Nanobody substitutions against a RelE/ParE family toxin

The target is a bacterial type II toxin-antitoxin system RelE/ParE family toxin: MAEVSIRFHPLAAEEAEAARSWYFQRNASLSDAFLQELDVAVRNIAEGPERWPSFHSRFRRYLLRRFPFSVVYRSKGAVIEVLAVAHHRRKPGYWRDR

Starting nanobody, numbered sequentially along the chain: QVQLVESGGGLVQAGGSLKVSCAASGRHFLVSPMAWFRQAPGKEREFVSGILGFVTTVYADSVKGRFTISRDNTKNTVSLQMDSLKPEDTAVYYCAAGELLLYKGVKAEDFDYWGQGTQVTVSS

The two are predicted to dock like this:
Amino acid sequence: MAEVSIRFHPLAAEEAEAARSWYFQRNASLSDAFLQELDVAVRNIAEGPERWPSFHSRFRRYLLRRFPFSVVYRSKGAVIEVLAVAHHRRKPGYWRDR
Amino acid sequence: QVQLVESGGGLVQAGGSLKVSCAASGRHFLVSPMAWFRQAPGKEREFVSGILGFVTTVYADSVKGRFTISRDNTKNTVSLQMDSLKPEDTAVYYCAAGELLLYKGVKAEDFDYWGQGTQVTVSS
């Protein structure tokens, strides 16, 4: 099985860190739970990048279960590019030009 | 542009414990895979342990059950707690960071940034 690498767009990385920090300020356990769901999401994406719904044409979206965020990504061969860790209240498709 | 600085190495008796730490500077620490490698005299650098996702940890078989890797996202540090140390664990321990998250197979070539290393010596 070919290895799948995950690259975060810098702005997606900033979104992940901002969310982590926001949850940490509320409760460290909440921050830990958020990171665990991100880890599961990225692992599931890496294991089967074409299993998750198409979103805004050439992108795919993985919904987190307990948190109002989606991991938006696109696949190009063995590299998966995460374009956003998008809060559901943000304007749909705001990451399209990343 | 990531700088990595290891600390905490030293001399310890067999059966003892030691904690090495790696302070990372730079952007995007949260999404960077971090790992510990080690190199003993006359041997190739070998993988010890890594955090290859946000919370996913991996250990070389030779250290499982004895070593514990952890990451502090507030301090941007990665630490390796080493228990039940053996003379075979004697090596320079290197912290490494990469730009791509990987969930399978770990090689030194997968990492883009390296610290200068910290010596761990286990006497019998």

All structures and binding effects here are computed, and none comes from an experiment.

The first candidate changes the nanobody's V to I at position 55 and L to F at position 101. V55, in CDR2, rests against target L35, Q36 and D39, while L101, in CDR3, touches target I6 and F8 and forms a backbone hydrogen bond with I6. Computed binding stays about level, and the start remains the working design. I55 trades packing against target D39 for D32, and F101 also reaches V42. Both sites appear to accept a larger hydrophobic residue.

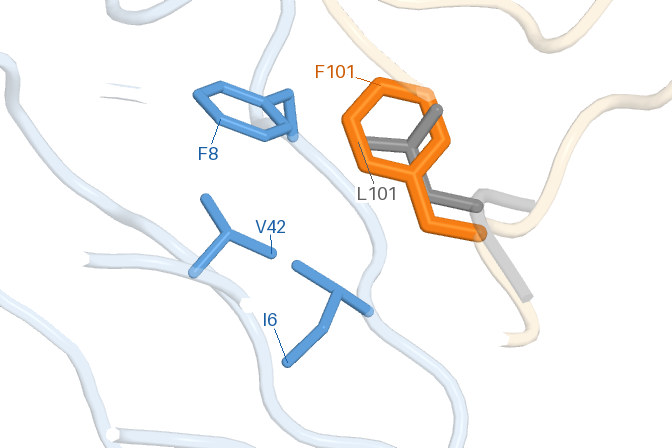
L to F at position 101 beside target I6, F8 and V42, with the old side chain gray, the new one orange and the target blue. Dashes in these pictures mark polar contacts in a single prediction; the text goes by what most predictions agree on, which may be fewer bonds.

Next come T to H at position 56, where the CDR2 threonine hydrogen-bonds to target D39, and L to V at position 101, beside target I6 and F8. The pair underperforms in silico and is dropped. H56 bonds to D39 only through its backbone, and the shorter V101 keeps its backbone bond to I6 but packs against F8 alone. Either change could be responsible.

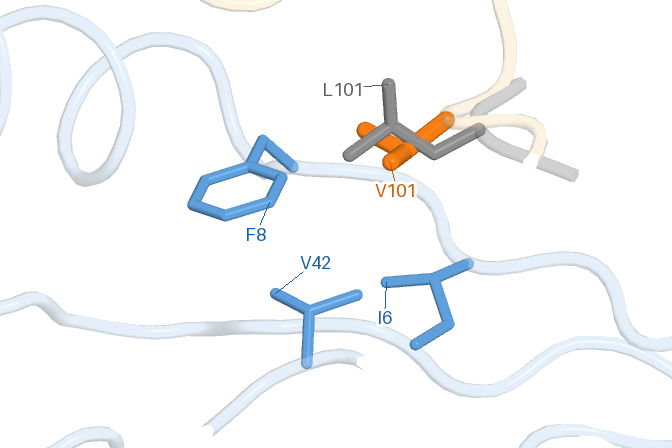
L to V at position 101, with target I6, F8 and V42.

Another candidate has F to L at position 54 and L to I at position 102. The CDR2 phenylalanine nestles among target F8, L35, L38, D39 and V42, and the CDR3 leucine touches target S5. Predicted binding hardly moves, so the start is kept. L54 retains target L38 and D39, including a backbone bond to D39, while I102 has no stable partner. A sizeable hydrophobic side chain may be enough at 54, even without a ring.

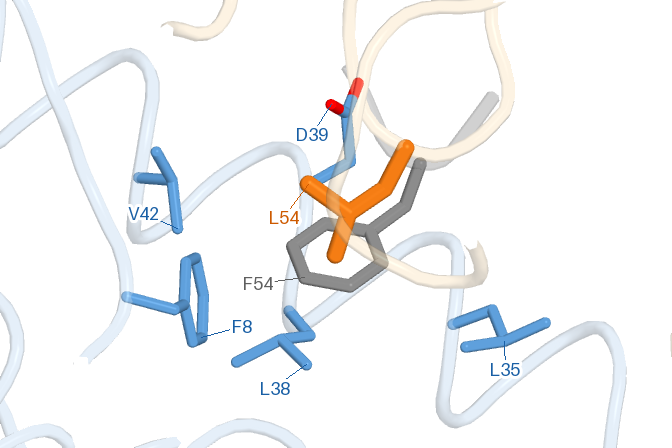
F to L at position 54, with target F8, L35, L38, D39 and V42.

V to N at position 55 is then paired with L to V at position 101, replacing the residues that lie against target L35, Q36 and D39 and against target I6 and F8. The result is a predicted loss, and neither is adopted. Both backbone bonds survive, but the side chains pack only against target L35 and F8, respectively. Thinner hydrophobic contact is a plausible cause.

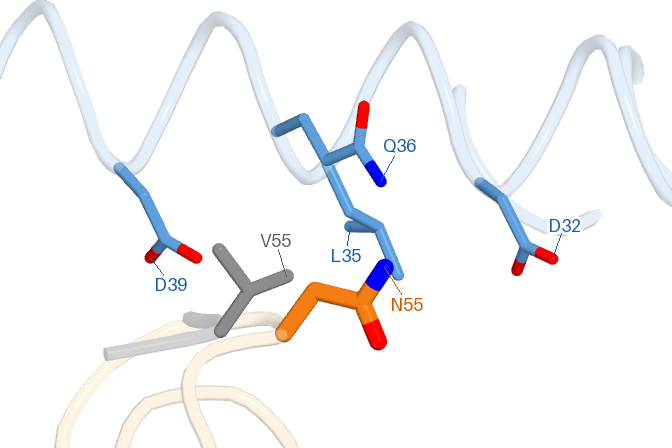
V to N at position 55, with target D32, L35, Q36 and D39.

The following candidate carries T to D at position 56, the partner of target D39, and L to M at position 100, where the CDR3 leucine lies over target S5 and R7. It performs much like the start in silico and is not taken up. D56 forms a salt bridge with target R43 but sits near the like-charged D39, so attraction and repulsion may cancel. M100 extends to target I6 and V79 without evident benefit.

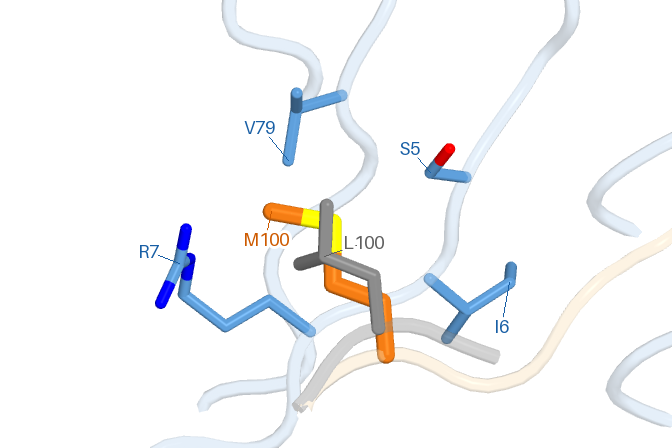
L to M at position 100, with target S5, I6, R7 and V79.

V to T at position 55 comes with E to F at position 99. V55 lies along target L35, Q36 and D39, whereas E99, in CDR3, only grazes target I6. Computed binding goes down sharply, leaving the start in place. T55 adds a hydrogen bond to target D39 but packs only against L35, and F99 meets target R7 and A13 and bonds to the F8 backbone. Meanwhile, binder H28 leaves target P10 and A13, and binder L30 leaves L35. The bulky ring may be displacing CDR1, though its effect is not isolated.

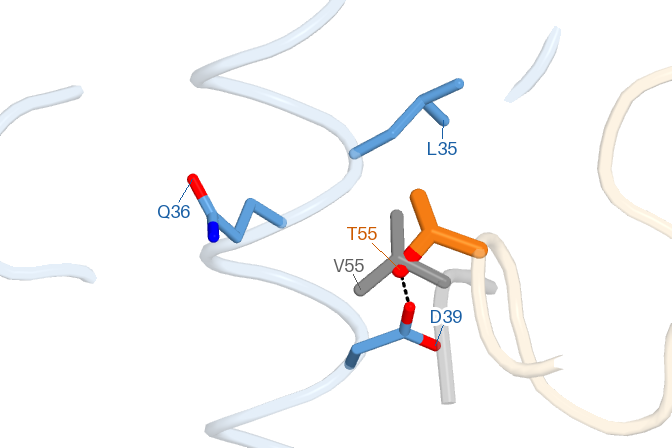
V to T at position 55, with target L35, Q36 and D39.

The next substitutions are L to T at position 30 and G to Y at position 105. L30, in CDR1, spans the helical target residues A16, E17, R20 and L35, while G105, in CDR3, brushes target E3. A large predicted loss rules the pair out. Y105 settles against E3, but T30 only skims E17, and binder H28 again loses its contacts. Threonine is probably too short and polar to stand in for this leucine.

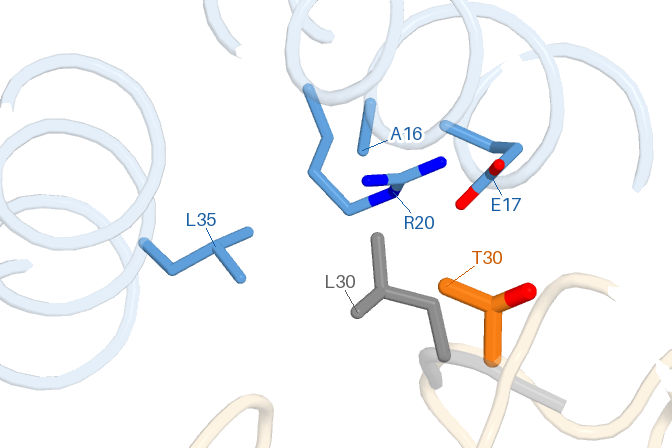
L to T at position 30, with target A16, E17, R20 and L35.

In CDR3, L to E at position 100 is combined with L to Y at position 101. The first leucine covers target S5 and R7, and the second adjoins target I6 and F8. This candidate outperforms the start in silico and becomes the working design. E100 forms a salt bridge with R7. Y101 gives up the backbone bond to I6 but touches target I6, F8 and V42 and hydrogen-bonds to D39. Both the charge pairing and the hydroxyl suit their surroundings, and either could supply the gain.

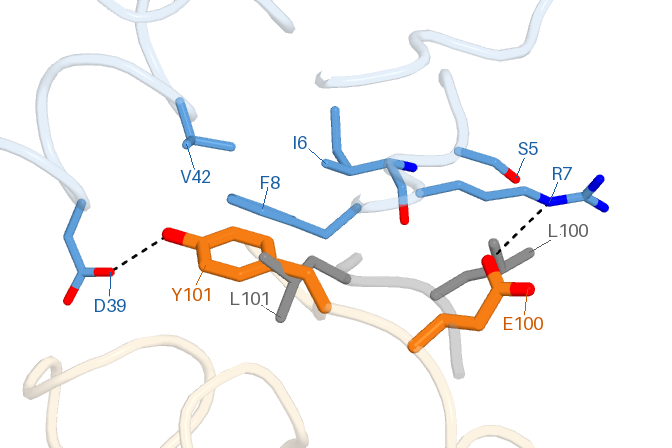
L to E at position 100 and L to Y at position 101, with target S5, I6, R7, F8, D39 and V42.

On this background, a candidate makes Y to I at position 103 and K to R at position 104, both in CDR3. Y103 contacts target V4, I6 and A46 and hydrogen-bonds to V4 and R43, while K104 is only loosely near target E3. Computed binding goes down, and the working design stands. I103 stays with R43 and A46 but loses V4 and I6, and R104 finds no lasting contact. Which change matters is unclear.

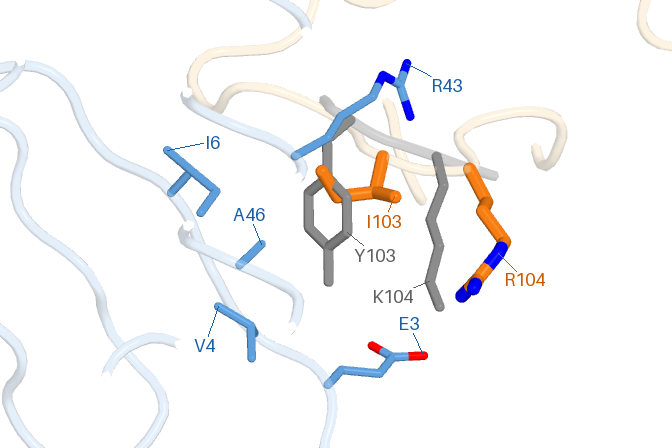
Y to I at position 103 and K to R at position 104, with target E3, V4, I6, R43 and A46.

G to I at position 53, in CDR2, is tried with K to R at position 104. The old residues have only marginal contact with target D39 and E3, respectively. A predicted loss follows, and both are discarded. I53 merely brushes target F8, D39 and V42, and R104 is unengaged. Binder F54 loses its backbone bond to D39 and binder Y101 leaves F8, suggesting that a side chain at 53 crowds its neighbors.

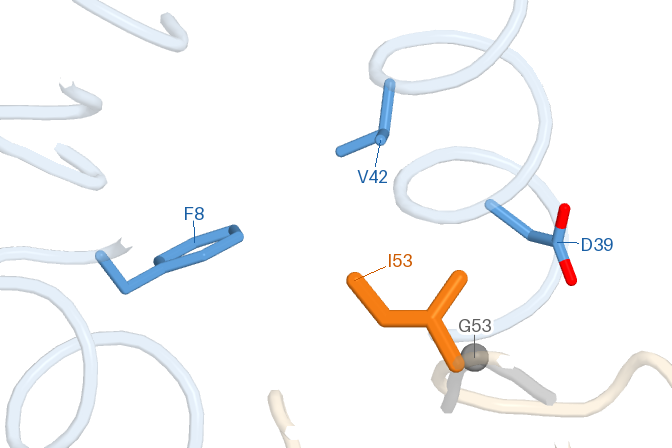
G to I at position 53, with target F8, D39 and V42.

V to I at position 55 returns, now with Y to R at position 103. Here V55 touches target L35 and Q36, and Y103 lies among target V4, I6, R43 and A46. The candidate underperforms the working design in silico and is set aside. I55 adds target D32, while R103 makes no consistent contact. Since I55 seemed harmless earlier, arginine is the likelier cause, perhaps because its charge is unwelcome near target R43.

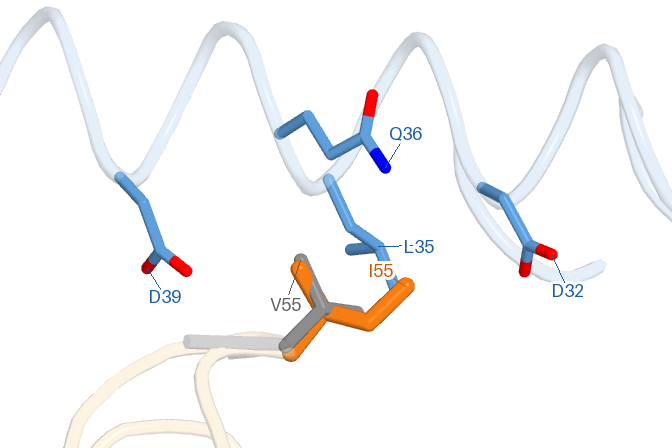
V to I at position 55, with target D32, L35, Q36 and D39.

Two adjacent substitutions follow, G to I at position 53 and F to A at position 54. G53 hardly meets target D39, whereas F54 contacts target F8, A16, L35, L38 and D39. The predicted loss is large, and the working design is unchanged. The nanobody shifts on the target, with I53 against D39 and V42 and A54 packing only against L35. Bulk at 53 apparently cannot replace the ring in this hydrophobic patch.

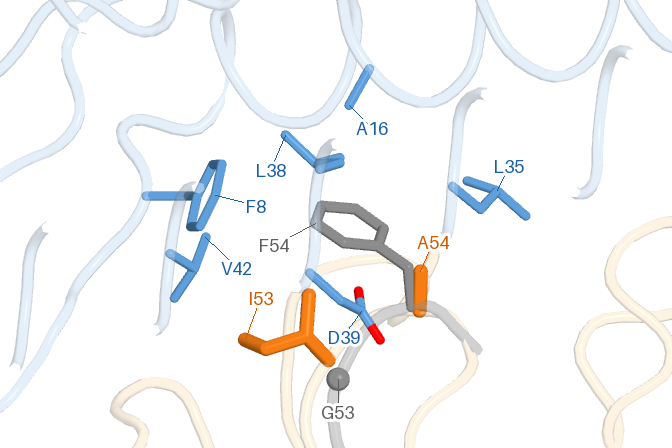
G to I at position 53 and F to A at position 54, with target F8, A16, L35, L38, D39 and V42.

The next candidate has Y to M at position 101 and Y to P at position 103. Y101 touches target I6, F8 and V42 and bonds to D39, and Y103 engages target V4, I6, R43 and A46. Computed binding goes up, making this the working design. M101 shows only the restored backbone bond to I6, and P103 has no persistent contact, although binder L30, F54 and V55 regain target R20, V42 and D39, respectively. The contacts do not readily explain the gain. Proline may stiffen CDR3 in a helpful shape.

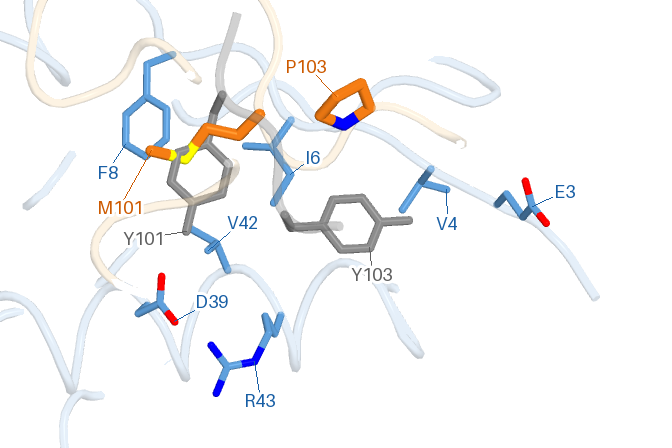
Y to M at position 101 and Y to P at position 103, with target E3, V4, I6, F8, D39, V42 and R43.

V to I at position 55 is now joined by E to D at position 99. V55 contacts target L35, Q36 and D39, and E99 by this point forms a salt bridge with target R7. There is no clear predicted change, so neither is carried forward. I55 again reaches target D32, while the shorter D99 loses the bridge. That bridge may be dispensable, possibly because binder E100 also pairs with R7.

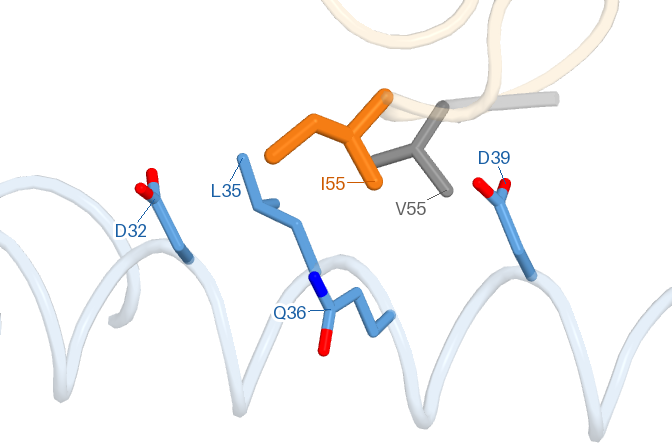
V to I at position 55, with target D32, L35, Q36 and D39.

G to I at position 53 and F to A at position 54 are applied to the current working design, where G53 grazes target D39 and F54 sits among target F8, L38, D39 and V42. Computed binding drops steeply, and the pair is rejected. I53 contacts target D39, V42 and R43, but A54 keeps only D39, without the backbone bond. As before, an emptied hydrophobic patch and crowding at 53 are both possible causes.

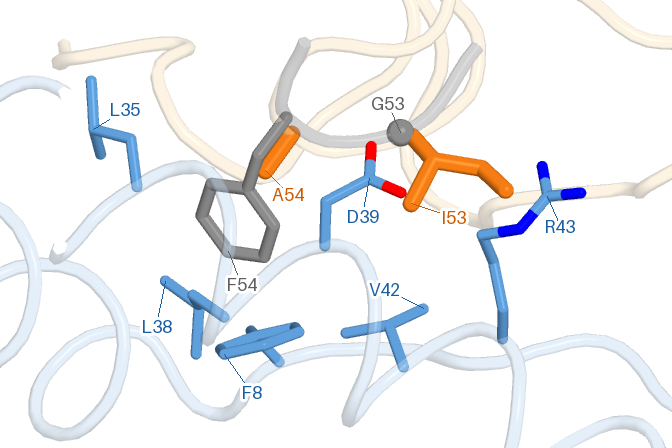
G to I at position 53 and F to A at position 54, with target F8, L35, L38, D39, V42 and R43.

Another candidate combines F to P at position 54, in that same patch, with K to R at position 104, where lysine now rests against target E3. It underperforms in silico and is not kept. P54 touches target L38 and D39 but not F8 or V42, and R104 scarcely reaches E3. Leucine had similar packing at 54, so proline's lack of a backbone NH to bond with D39 may matter, as may the arginine.

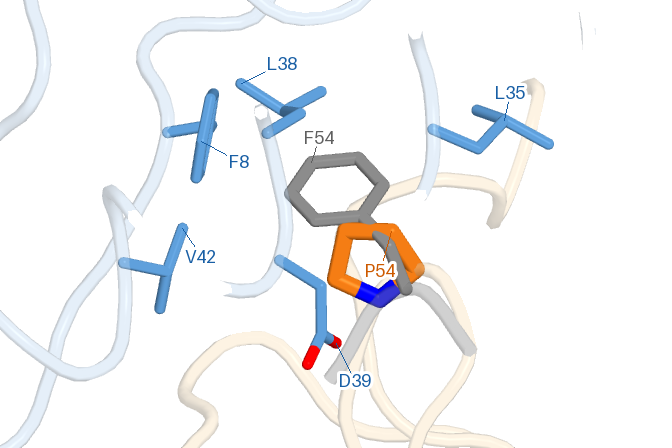
F to P at position 54, with target F8, L35, L38, D39 and V42.

L to I at position 30 is made alongside M to L at position 101. L30 spans target A16, E17, R20 and L35, and M101 bonds to the target I6 backbone. The outcome is a large predicted loss, so the working design holds. L101 keeps that bond and adds target F8, but I30 loses A16 and L35. Because leucine served at 101 in the start, suspicion falls mainly on isoleucine, whose earlier branching may keep it from reaching between the helices.

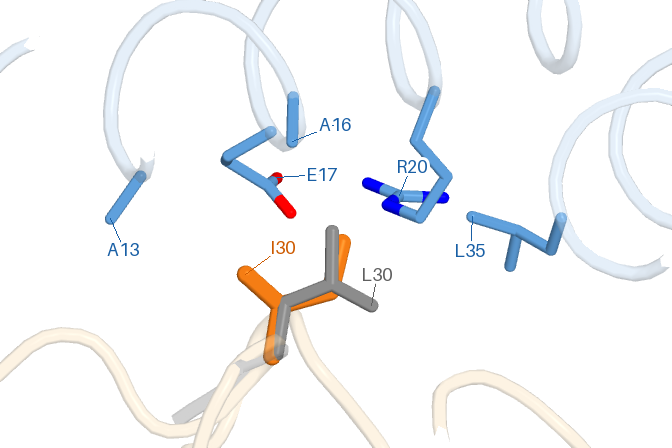
L to I at position 30, with target A13, A16, E17, R20 and L35.

A further candidate has F to K at position 54 and E to Y at position 100. F54 occupies the patch around target F8, L38 and V42, while E100 hydrogen-bonds to target S5, touches V79 and pairs with R7. It badly underperforms in silico and is dropped. The complex cannot be modelled reliably, so the new contacts are unknown. A charge in a hydrophobic site and the removal of a salt bridge could both contribute.

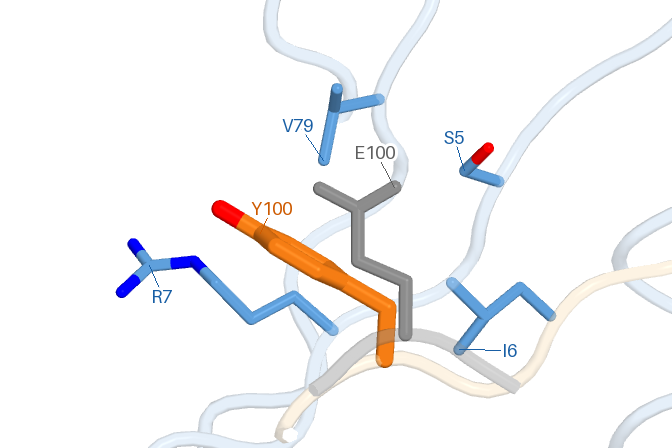
E to Y at position 100, with target S5, I6, R7 and V79.

In CDR1, L to R at position 30 accompanies V to T at position 31. L30 lies against target A16, E17, R20 and L35, and V31 against target F8 and A13. Computed binding goes far down, and neither substitution is retained. The nanobody changes position, with T31 keeping valine's partners and R30 touching only E17. Lost hydrophobic packing at 30 is the likely explanation.

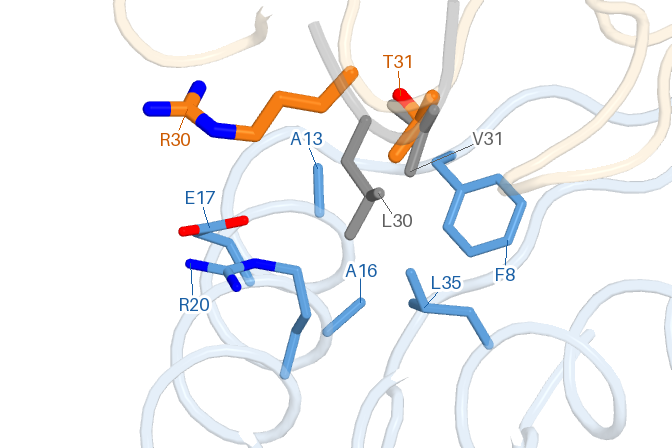
L to R at position 30 and V to T at position 31, with target F8, A13, A16, E17, R20 and L35.

The best design overall carries L to E at position 100, L to M at position 101 and Y to P at position 103. It outperforms the start in silico and has a confidently predicted interface: QVQLVESGGGLVQAGGSLKVSCAASGRHFLVSPMAWFRQAPGKEREFVSGILGFVTTVYADSVKGRFTISRDNTKNTVSLQMDSLKPEDTAVYYCAAGEEMLPKGVKAEDFDYWGQGTQVTVSS

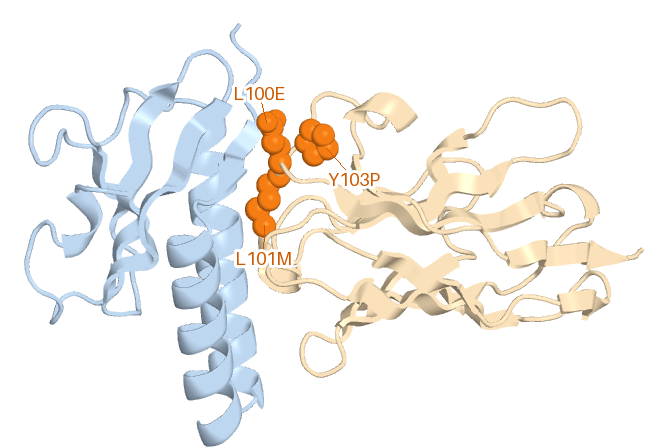
The whole final complex, with the target pale blue, the binder pale orange and the side chains that differ from the start as orange spheres.

Against this target, the predictions favor hydrophobic residues from CDR1 and CDR2 on the helical face. Binder position 30 is best left as leucine, reaching target A16 and L35, with H28 and V31 nearby against target A13. Binder position 54 calls for phenylalanine, or perhaps leucine, by target L38, and position 55 for valine or isoleucine along target L35 and Q36. The backbone at both positions bonds to target D39, as does binder T56.

In CDR3, the predictions favor glutamate at 100 facing target R7, and methionine at 101, whose backbone pairs with target I6, together with proline at 103. Candidates that fare worse include those with threonine, isoleucine or arginine at 30, isoleucine at 53, alanine, proline or lysine at 54, polar residues at 55, aromatics at 99 or 100, valine at 101, or arginine at 103 or 104. These are best avoided, though every substitution is tested in a pair and individual effects remain inferences.